The starting design is an antibody Fv modelled against a putative snRNP Sm-like protein from Archaea, where it sits across a patch of strands and an adjoining loop. All structures and binding changes described here come from computer prediction, not from laboratory measurement.

Target sequence: MMNANVNFTQERPFDLLNKSIGKQVLVRLKNNLSIRGKITSFDAHMNIVMDGAEELDSSGELKAKLGIILLRGGNIIFVSPT

Starting design: VH: QVQLQESGPGLVKPSETLSLTCTVSGFPVGDDYNHWVRQAPGKGLEWLGVISPMGAKSYNTPFTSRLTISVDTSKNQFSLKLSSVTAADTAVYYCARENSNSNWHWGQGTLVTVSS VL: EIVLTQSPDFQSVTPKEKVTITCRASQSIGIYLHWYQQKPDQSPKLLIKHASTLMSGIPSRFSGSGSGTDFTLTINSLEAEDAATYYCQQDYSFPLTFGQGTKLEIK

Here is the predicted structure of the unmutated complex.
């Protein structure tokens, strides 16, 4: 869980995404697929732009090479920084 | 300049493991999609599998139980192991690199014969 | 798994004439279809990527078209050096697949 620690510091949810810009992240989608790639930007609705993106199935195997994509925030279950 | 070179034994006995290495120059092996493709004598091209820059793999369906693809970034190499080979695995084996713009570069190919 | 079916399997063609090779995908693959040329004892050579983008160094007599399920490779004014086997290949999804090949001979 991102920010799952019982921690009362002033870390905001988008601070995690900001720290991840330019780095590889794993994004879990509502359809049980995962997208891995470099996050390049995001907005207040958690729409995320990724570069070098690849789609993984539930077992972690490559399903598709996606390249540059925009993920709609409404389809995202979680984002895991690496 | 991007160059790929296959190496390994040209003859493998049935039931043993076919093992090939692709040595890459001109780019870091870990930056690209690294593929293996084969071609049985007189037949078409058959894609075997890939390892992605982020370590994810995909193997063609008939090979999922027998095939392993791995990367050694320190030697700038990637490798193929195909276990339990039969005469049907006799083929020219190609390594190939695919960059982020879908540009493919191929090795020269190496013939591997499976025979007693 | 996406099956690519080429037509014809074999064609014998007079020099200077137009050649058309087709590739049909078992499901829509957008423009993620590529064409390769392979001469005897050589590695495959990428001619066209993404259905219609001619690779650097490939003669302008080669062109590609199509999207979705139906794709065409065209060679205008065939040259003797174009005798080869031609393959289509998709990378829309894994596993990647090739067509069965089209062998082209010069009369």
């Amino acid at each position: 869980m991102m920010n799952a620690n019982v921690n009362f510091t002033q870390e905001r949810p988008f601070d995690l995404l900001n720290k991840s810009i330019g780095k590889q992240v794993l994004v879990r989608l509502k359809n049980n697929l995962s997208i891995r790639g470099k996050i390049t930007s995001f907005d207040a609705h958690m729409n995320i732009v990724m570069d070098g993106a690849e789609e993984l199935d539930s077992s972690g195997e490559l399903k598709a090479k996606l390249g540059i994509i925009l993920l709609r925030g409404g389809n995202i279950i979680f984002v895991s920084p690496t | 300049q991007v160059q790929l070179q296959e190496s390994g034994p040209g003859l493998v006995k049935p039931s043993e493991t076919l093992s090939l290495t692709c040595t890459v120059s001109g780019f870091p092996v870990g930056d690209d999609y690294n593929h293996w493709v084969r071609q049985a004598p007189g037949k078409g091209l058959e894609w075997l599998g890939v390892i992605s820059p982020m370590g994810a793999k995909s193997y063609n369906t008939p090979f999922t139980s027998r095939l392993t693809i791995s990367v050694d970034t320190s030697k700038n190499q990637f490798s193929l192991k195909l276990s339990s080979v039969t005469a049907a695995d006799t083929a020219v084996y190609y390594c190939a690199r695919e960059n982020s713009n879908s540009n493919w570069h191929w090795g020269q190919g190496t013939l591997v014969t499976v025979s007693s | 798994e996406i099956v690519l079916t080429q037509s014809p399997d074999f064609q014998s063609v007079t020099p200077k004439e137009k050649v058309t090779i087709t590739c049909r995908a078992s499901q829509s693959i957008g423009i993620y279809l590529h064409w390769y040329q392979q001469k005897p004892d050589q590695s495959p050579k990428l001619l066209i990527k993404h259905a219609s983008t001619l690779m650097s160094g490939i003669p302008s007599r080669f062109s590609g078209s199509g999207s979705g399920t139906d794709f065409t490779l065209t060679i205008n004014s065939l040259e003797a050096e174009d005798a080869a086997t031609y393959y289509c290949q998709q990378d829309y999804s894994f596993p990647l697949t090739f067509g069965q090949g089209t062998k082209l001979e010069i009369k």

Residues are numbered sequentially along each chain, not by an antibody scheme. Heavy-chain Y33 and S52 hydrogen-bond to target E54, while heavy-chain M54 lies against target Q24, R36, G37 and E54. Target L62, in the loop, touches heavy-chain Y33 and A56 and light-chain F94. Target K65 forms salt bridges with heavy-chain E98 and light-chain D91, and a hydrogen bond with heavy-chain S102. Each variant is compared with the working design, the best so far, which at first is this starting design.

## Variant 1

How does heavy-chain S58I, in CDR-H2, affect predicted binding?

Result: Predicted binding is much weaker. The serine only grazes target L62, and with isoleucine the complex cannot be modelled reliably. A branched, nonpolar side chain might seem a good partner for leucine, but there may be too little room for it.

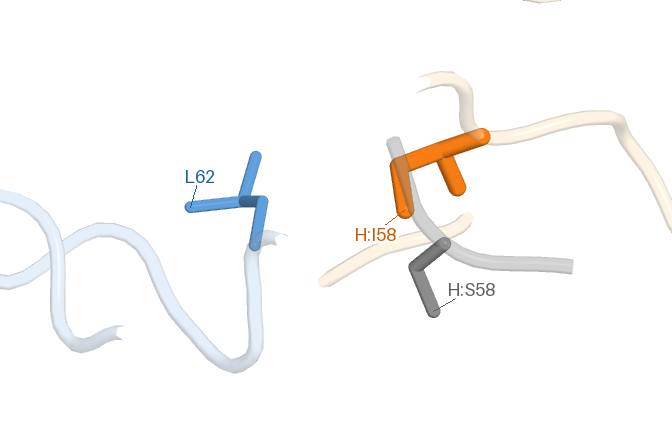
Heavy-chain S58I is shown with the old side chain in gray, the new one in orange and target L62 in blue. Here and below, any dashes link polar atoms that lie close in one sampled model; only those that persist from model to model count as bonds in the text.

## Variant 2

What follows from heavy-chain S102Q in CDR-H3?

Result: Predicted binding is about the same, and the replacement is not kept. The serine's hydrogen bond to target K65 gives way to a faint contact, and heavy-chain E98 no longer rests against that lysine. The salt bridges remain, which may explain the tolerance.

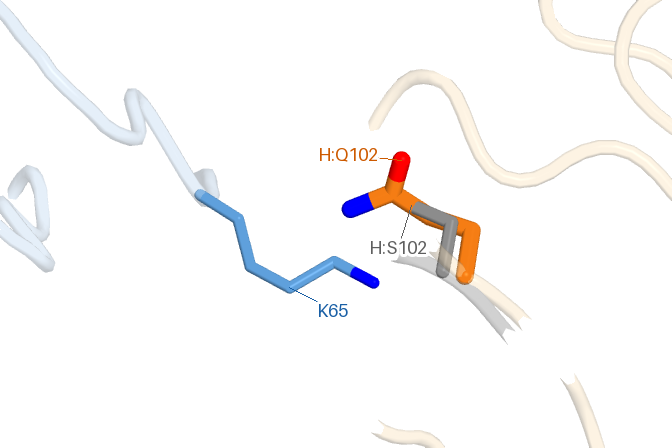
Heavy-chain S102Q is shown with target K65.

## Variant 3

How does the conservative CDR-H2 replacement heavy-chain V50I fare?

Result: It is predicted to weaken binding. Valine makes only marginal contact with target L62, and the isoleucine variant has no dependable placement on the target. The extra carbon may crowd its surroundings, though the contacts do not establish a cause.

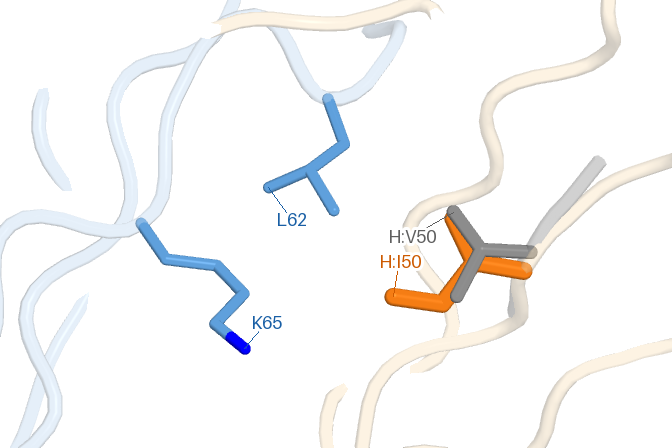
Heavy-chain V50I appears with target L62 and K65.

## Variant 4

What does an aromatic side chain do in heavy-chain S58W?

Result: This variant ranks far lower. In place of the serine's light touch on target L62, there is no trustworthy model of the complex. Isoleucine and tryptophan differ in shape but fare alike, suggesting that this CDR-H2 position tolerates nonpolar bulk poorly.

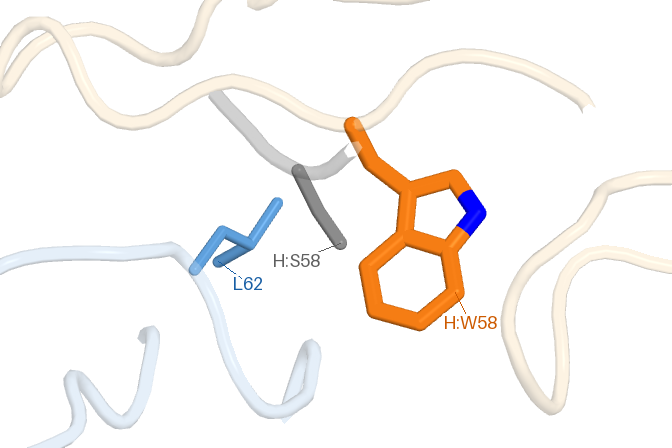
Heavy-chain S58W is drawn beside target L62.

## Variant 5

What happens when heavy-chain S52N exchanges one polar CDR-H2 residue for another?

Result: The variant is expected to be a much weaker binder. Serine hydrogen-bonds to target E54, whereas asparagine leaves the binding arrangement uncertain. An amide can also donate hydrogen bonds, so the serine's small size and short reach probably matter.

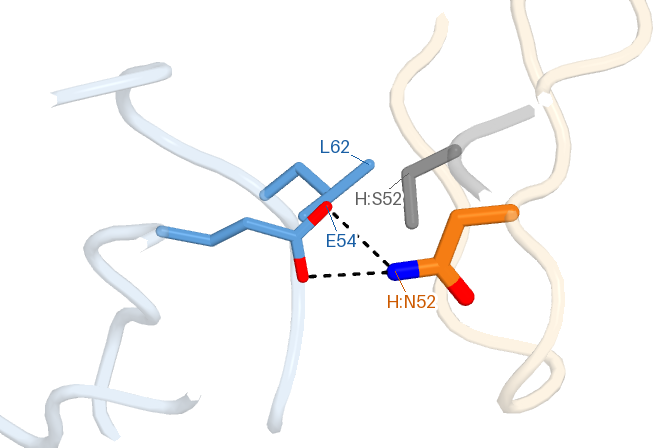
Heavy-chain S52N is shown with target E54 and L62.

## Variant 6

Where does heavy-chain W104Y, in CDR-H3, rank?

Result: It ranks higher and becomes the working design. Tryptophan has no consistent contact with the target, while tyrosine just reaches target K65, and light-chain D91 now nestles against that lysine as well as pairing with its charge. The smaller ring may let the binder close more snugly around the lysine.

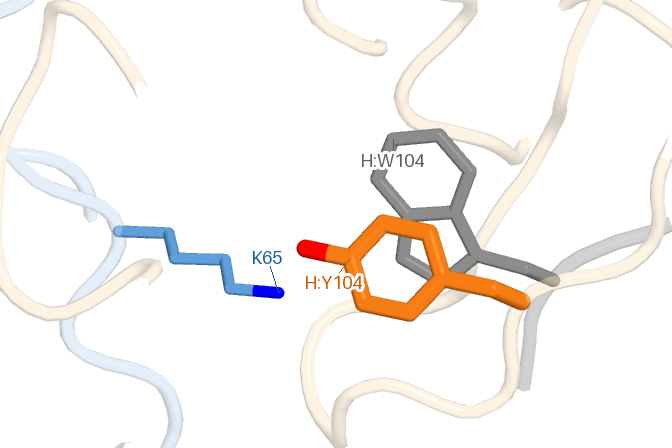
Heavy-chain W104Y appears with target K65.

## Variant 7

What is the effect of a positive charge in CDR-H2, through heavy-chain S52R?

Result: The replacement is predicted to be very harmful. No reliable bound arrangement emerges once the serine that bonds to target E54 is gone. Arginine could in principle pair with a glutamate, but it is probably too long for this space.

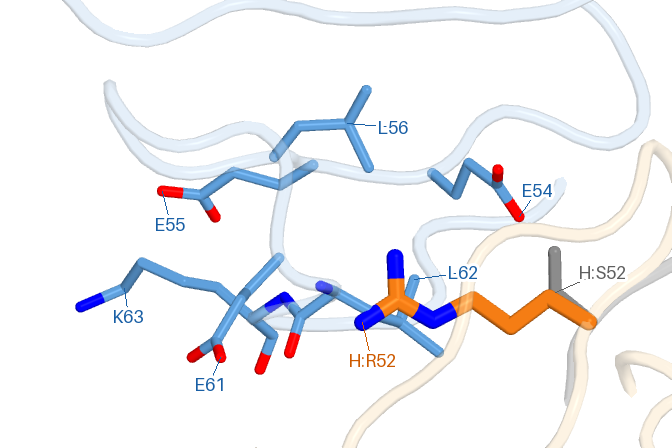
Heavy-chain S52R is laid onto the earlier design's pose, with target E54, E55, L56, E61, L62 and K63.

## Variant 8

How does arginine fare in CDR-L3, as light-chain S93R?

Result: Predicted binding is stronger, and the replacement joins heavy-chain W104Y in the working design. Serine merely brushes target K63, whereas arginine forms a salt bridge with target E55. Its length and positive charge appear to recruit an acidic residue that serine does not reach.

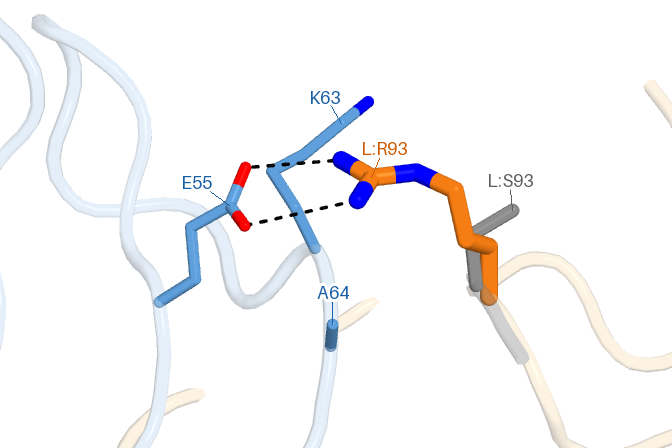
Light-chain S93R is shown with target E55, K63 and A64.

## Variant 9

What comes of shortening an acidic CDR-H3 side chain with heavy-chain E98D?

Result: The replacement is predicted to be helpful and is carried forward. Glutamate both lies against target K65 and forms a salt bridge with it, while aspartate keeps only the bridge. The hydrogen bond from heavy-chain S102 to that lysine, seen in the starting design, is regained. The shorter acid may leave the lysine better placed among its partners.

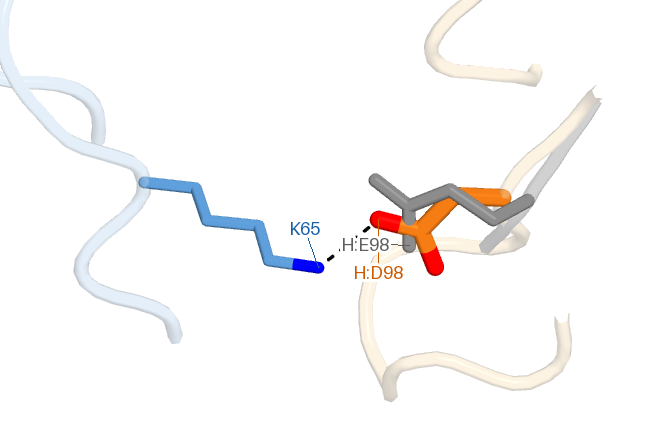
Heavy-chain E98D is drawn with target K65.

## Variant 10

How does light-chain R93A compare with the working design?

Result: It ranks lower. The salt bridge to target E55 disappears, leaving alanine in glancing contact with target K63. Heavy-chain S58, which by now rests against target L62 in the working design, loses that packing too. This supports the inference that the arginine's bridge is useful.

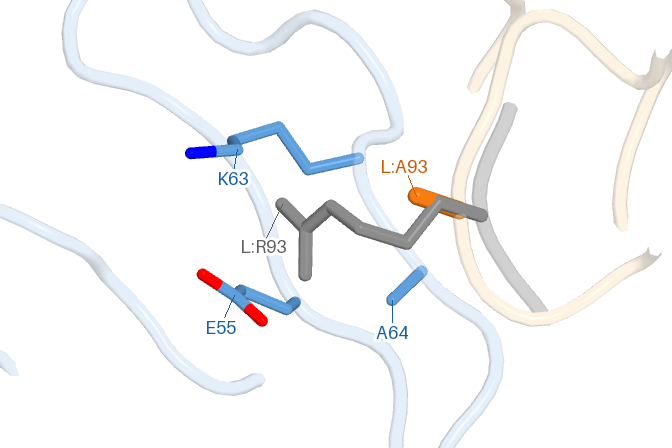
Light-chain R93A appears with target E55, K63 and A64.

## Variant 11

Does heavy-chain Y59R, in CDR-H2, change predicted binding?

Result: It is predicted to be harmless but brings no gain, so tyrosine stays. Both side chains only skim target E61, and the arginine forms no salt bridge with it. An opposite charge nearby is apparently not enough without suitable geometry.

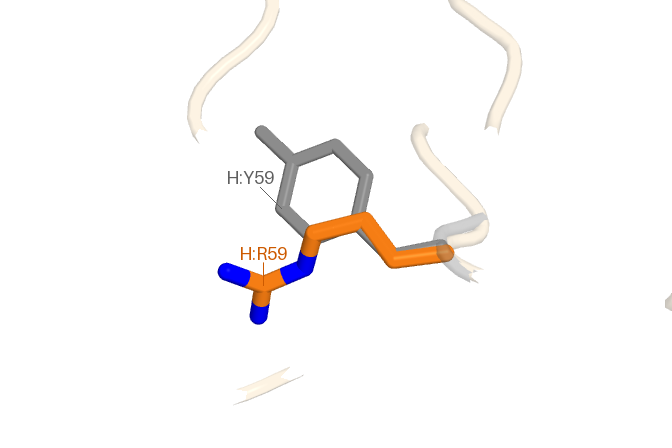
Heavy-chain Y59R is shown with no target residue close enough to be drawn.

## Variant 12

What does an aromatic ring do in light-chain R93Y?

Result: It is predicted to weaken binding greatly. Tyrosine gives up the bridge to target E55 and makes only slight contact with target K63 and A64. Neighbouring light-chain Y92 gains a backbone hydrogen bond with target K65 and packing against target L66, but packing is lost between heavy-chain S58 and target L62, and between light-chain D91 and target K65. The ring seems to shift CDR-L3 at a cost the new contacts do not repay.

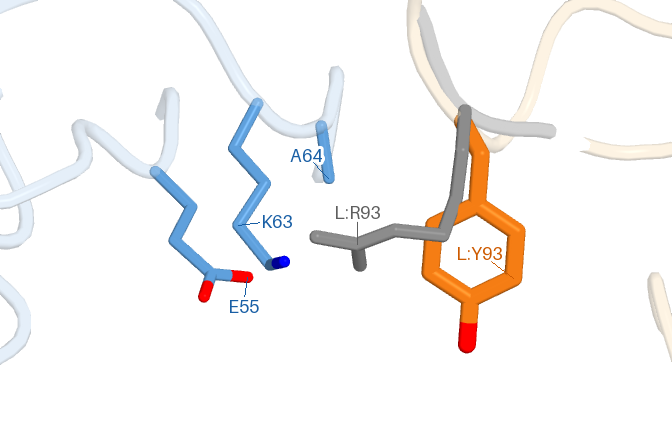
Light-chain R93Y is shown with target E55, K63 and A64.

## Variant 13

What follows from heavy-chain N34S in CDR-H1?

Result: Predicted binding is essentially unchanged, and the working design stays as it is. Neither residue is in sustained contact with the target. Heavy-chain Y104 gains a hydrogen bond to target K65, so an added bond need not raise a design's rank.

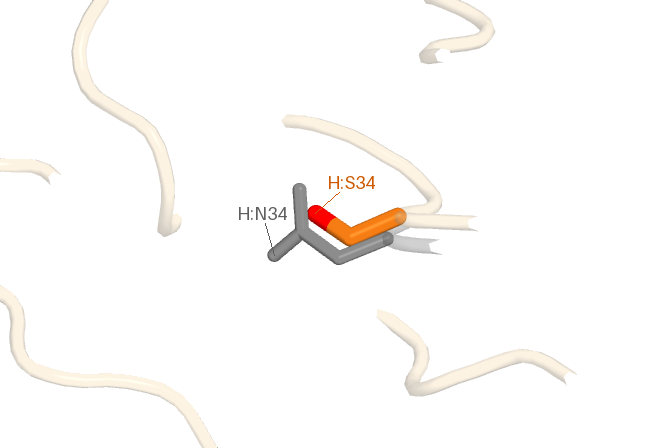
Heavy-chain N34S appears with no target residue near enough to be drawn.

## Variant 14

How does a nonpolar side chain fare in heavy-chain S52L?

Result: Predicted binding is far weaker. Leucine cannot reproduce the serine's hydrogen bond to target E54, and the variant cannot be placed on the target with confidence. Asparagine, arginine and leucine differ in chemistry but are all larger than serine, which points to a tight space suited to a small hydroxyl.

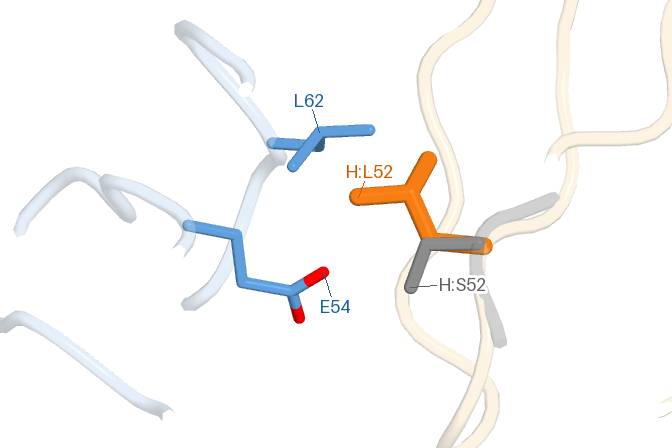
Heavy-chain S52L is laid onto the earlier design's pose, with target E54 and L62.

## Variant 15

What happens when light-chain R93K exchanges one positive residue for another?

Result: The variant is expected to be a weaker binder. Lysine does not keep the salt bridge to target E55 and only grazes target K63, although heavy-chain Y104 gains a hydrogen bond to target K65. Arginine's longer reach and broad guanidinium group probably matter as well as its charge.

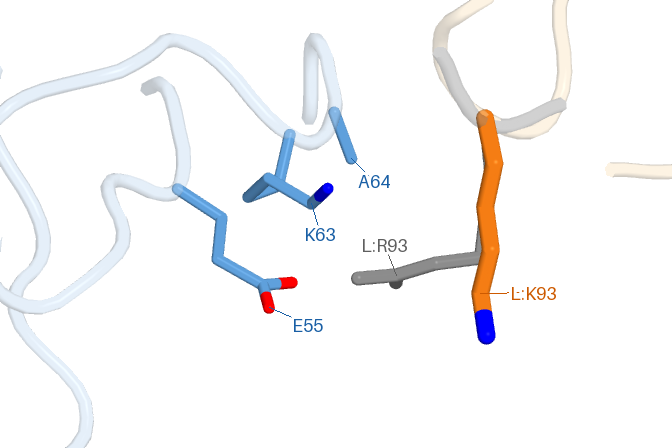
Light-chain R93K is drawn with target E55, K63 and A64.

## Variant 16

Where does heavy-chain A56L, which enlarges a nonpolar CDR-H2 residue, rank?

Result: It ranks far lower. Alanine sits against target L62, while leucine touches target E54, L56 and L62, and heavy-chain Y33 gains packing against target E54. These added contacts do not explain the drop, though the larger side chain may strain a close fit.

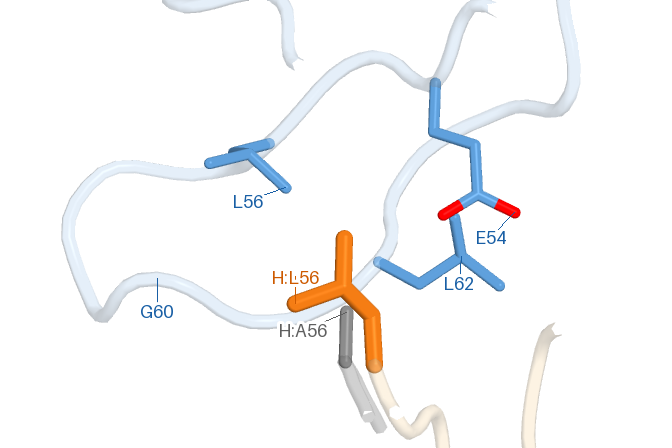
Heavy-chain A56L is shown with target E54, L56, G60 and L62.

## Variant 17

What is the effect of a short polar side chain in light-chain R93T?

Result: The replacement is predicted to be harmful. Threonine hydrogen-bonds to the backbone of target K63, and heavy-chain Y104 bonds to target K65. However, the bridge to target E55 is lost, along with the packing of heavy-chain S58 against target L62, and the new bonds apparently do not compensate.

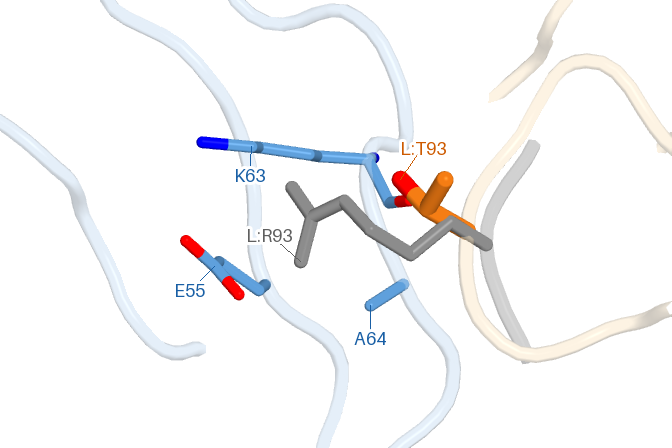
Light-chain R93T appears with target E55, K63 and A64.

## The final design

The best design overall is variant 9, which carries heavy-chain E98D/W104Y and light-chain S93R. Its predicted binding is much stronger than that of the starting design, and its interface is modelled with confidence.

Final design: VH: QVQLQESGPGLVKPSETLSLTCTVSGFPVGDDYNHWVRQAPGKGLEWLGVISPMGAKSYNTPFTSRLTISVDTSKNQFSLKLSSVTAADTAVYYCARDNSNSNYHWGQGTLVTVSS VL: EIVLTQSPDFQSVTPKEKVTITCRASQSIGIYLHWYQQKPDQSPKLLIKHASTLMSGIPSRFSGSGSGTDFTLTINSLEAEDAATYYCQQDYRFPLTFGQGTKLEIK

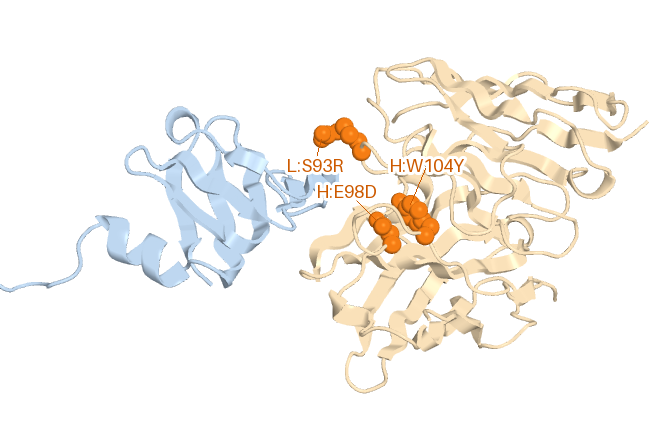
The whole final complex is shown with the target in pale blue, the binder in pale orange and the side chains that differ from the start as orange spheres.

## What this target wants from a binder

The predictions favor acidic partners around target K65, supplied by light-chain D91 and heavy-chain position 98, where aspartate ranks above glutamate. Nearby, tyrosine is preferred to tryptophan at heavy-chain position 104. For target E55, they favor arginine at light-chain position 93, since alanine, tyrosine, threonine and even lysine lose the salt bridge and rank lower.

Around target E54 and L62, the predictions favor compact heavy-chain residues: S52 for its hydrogen bond, A56 and S58 for close packing, and valine over isoleucine at position 50. Heavy-chain Y33 and M54 and light-chain F94 provide aromatic and nonpolar packing, and backbone hydrogen bonds join heavy-chain K57 to target L62 and light-chain F94 to target K63. No variant tests those binder residues, so their importance is inferred from the modelled contacts alone.

Heavy-chain positions 34, 59 and 102 accept the replacements tried, without predicted benefit. The changes to avoid, according to the predictions, are added bulk at heavy-chain positions 50, 52, 56 and 58 and removal of light-chain R93, even when the replacement brings new contacts.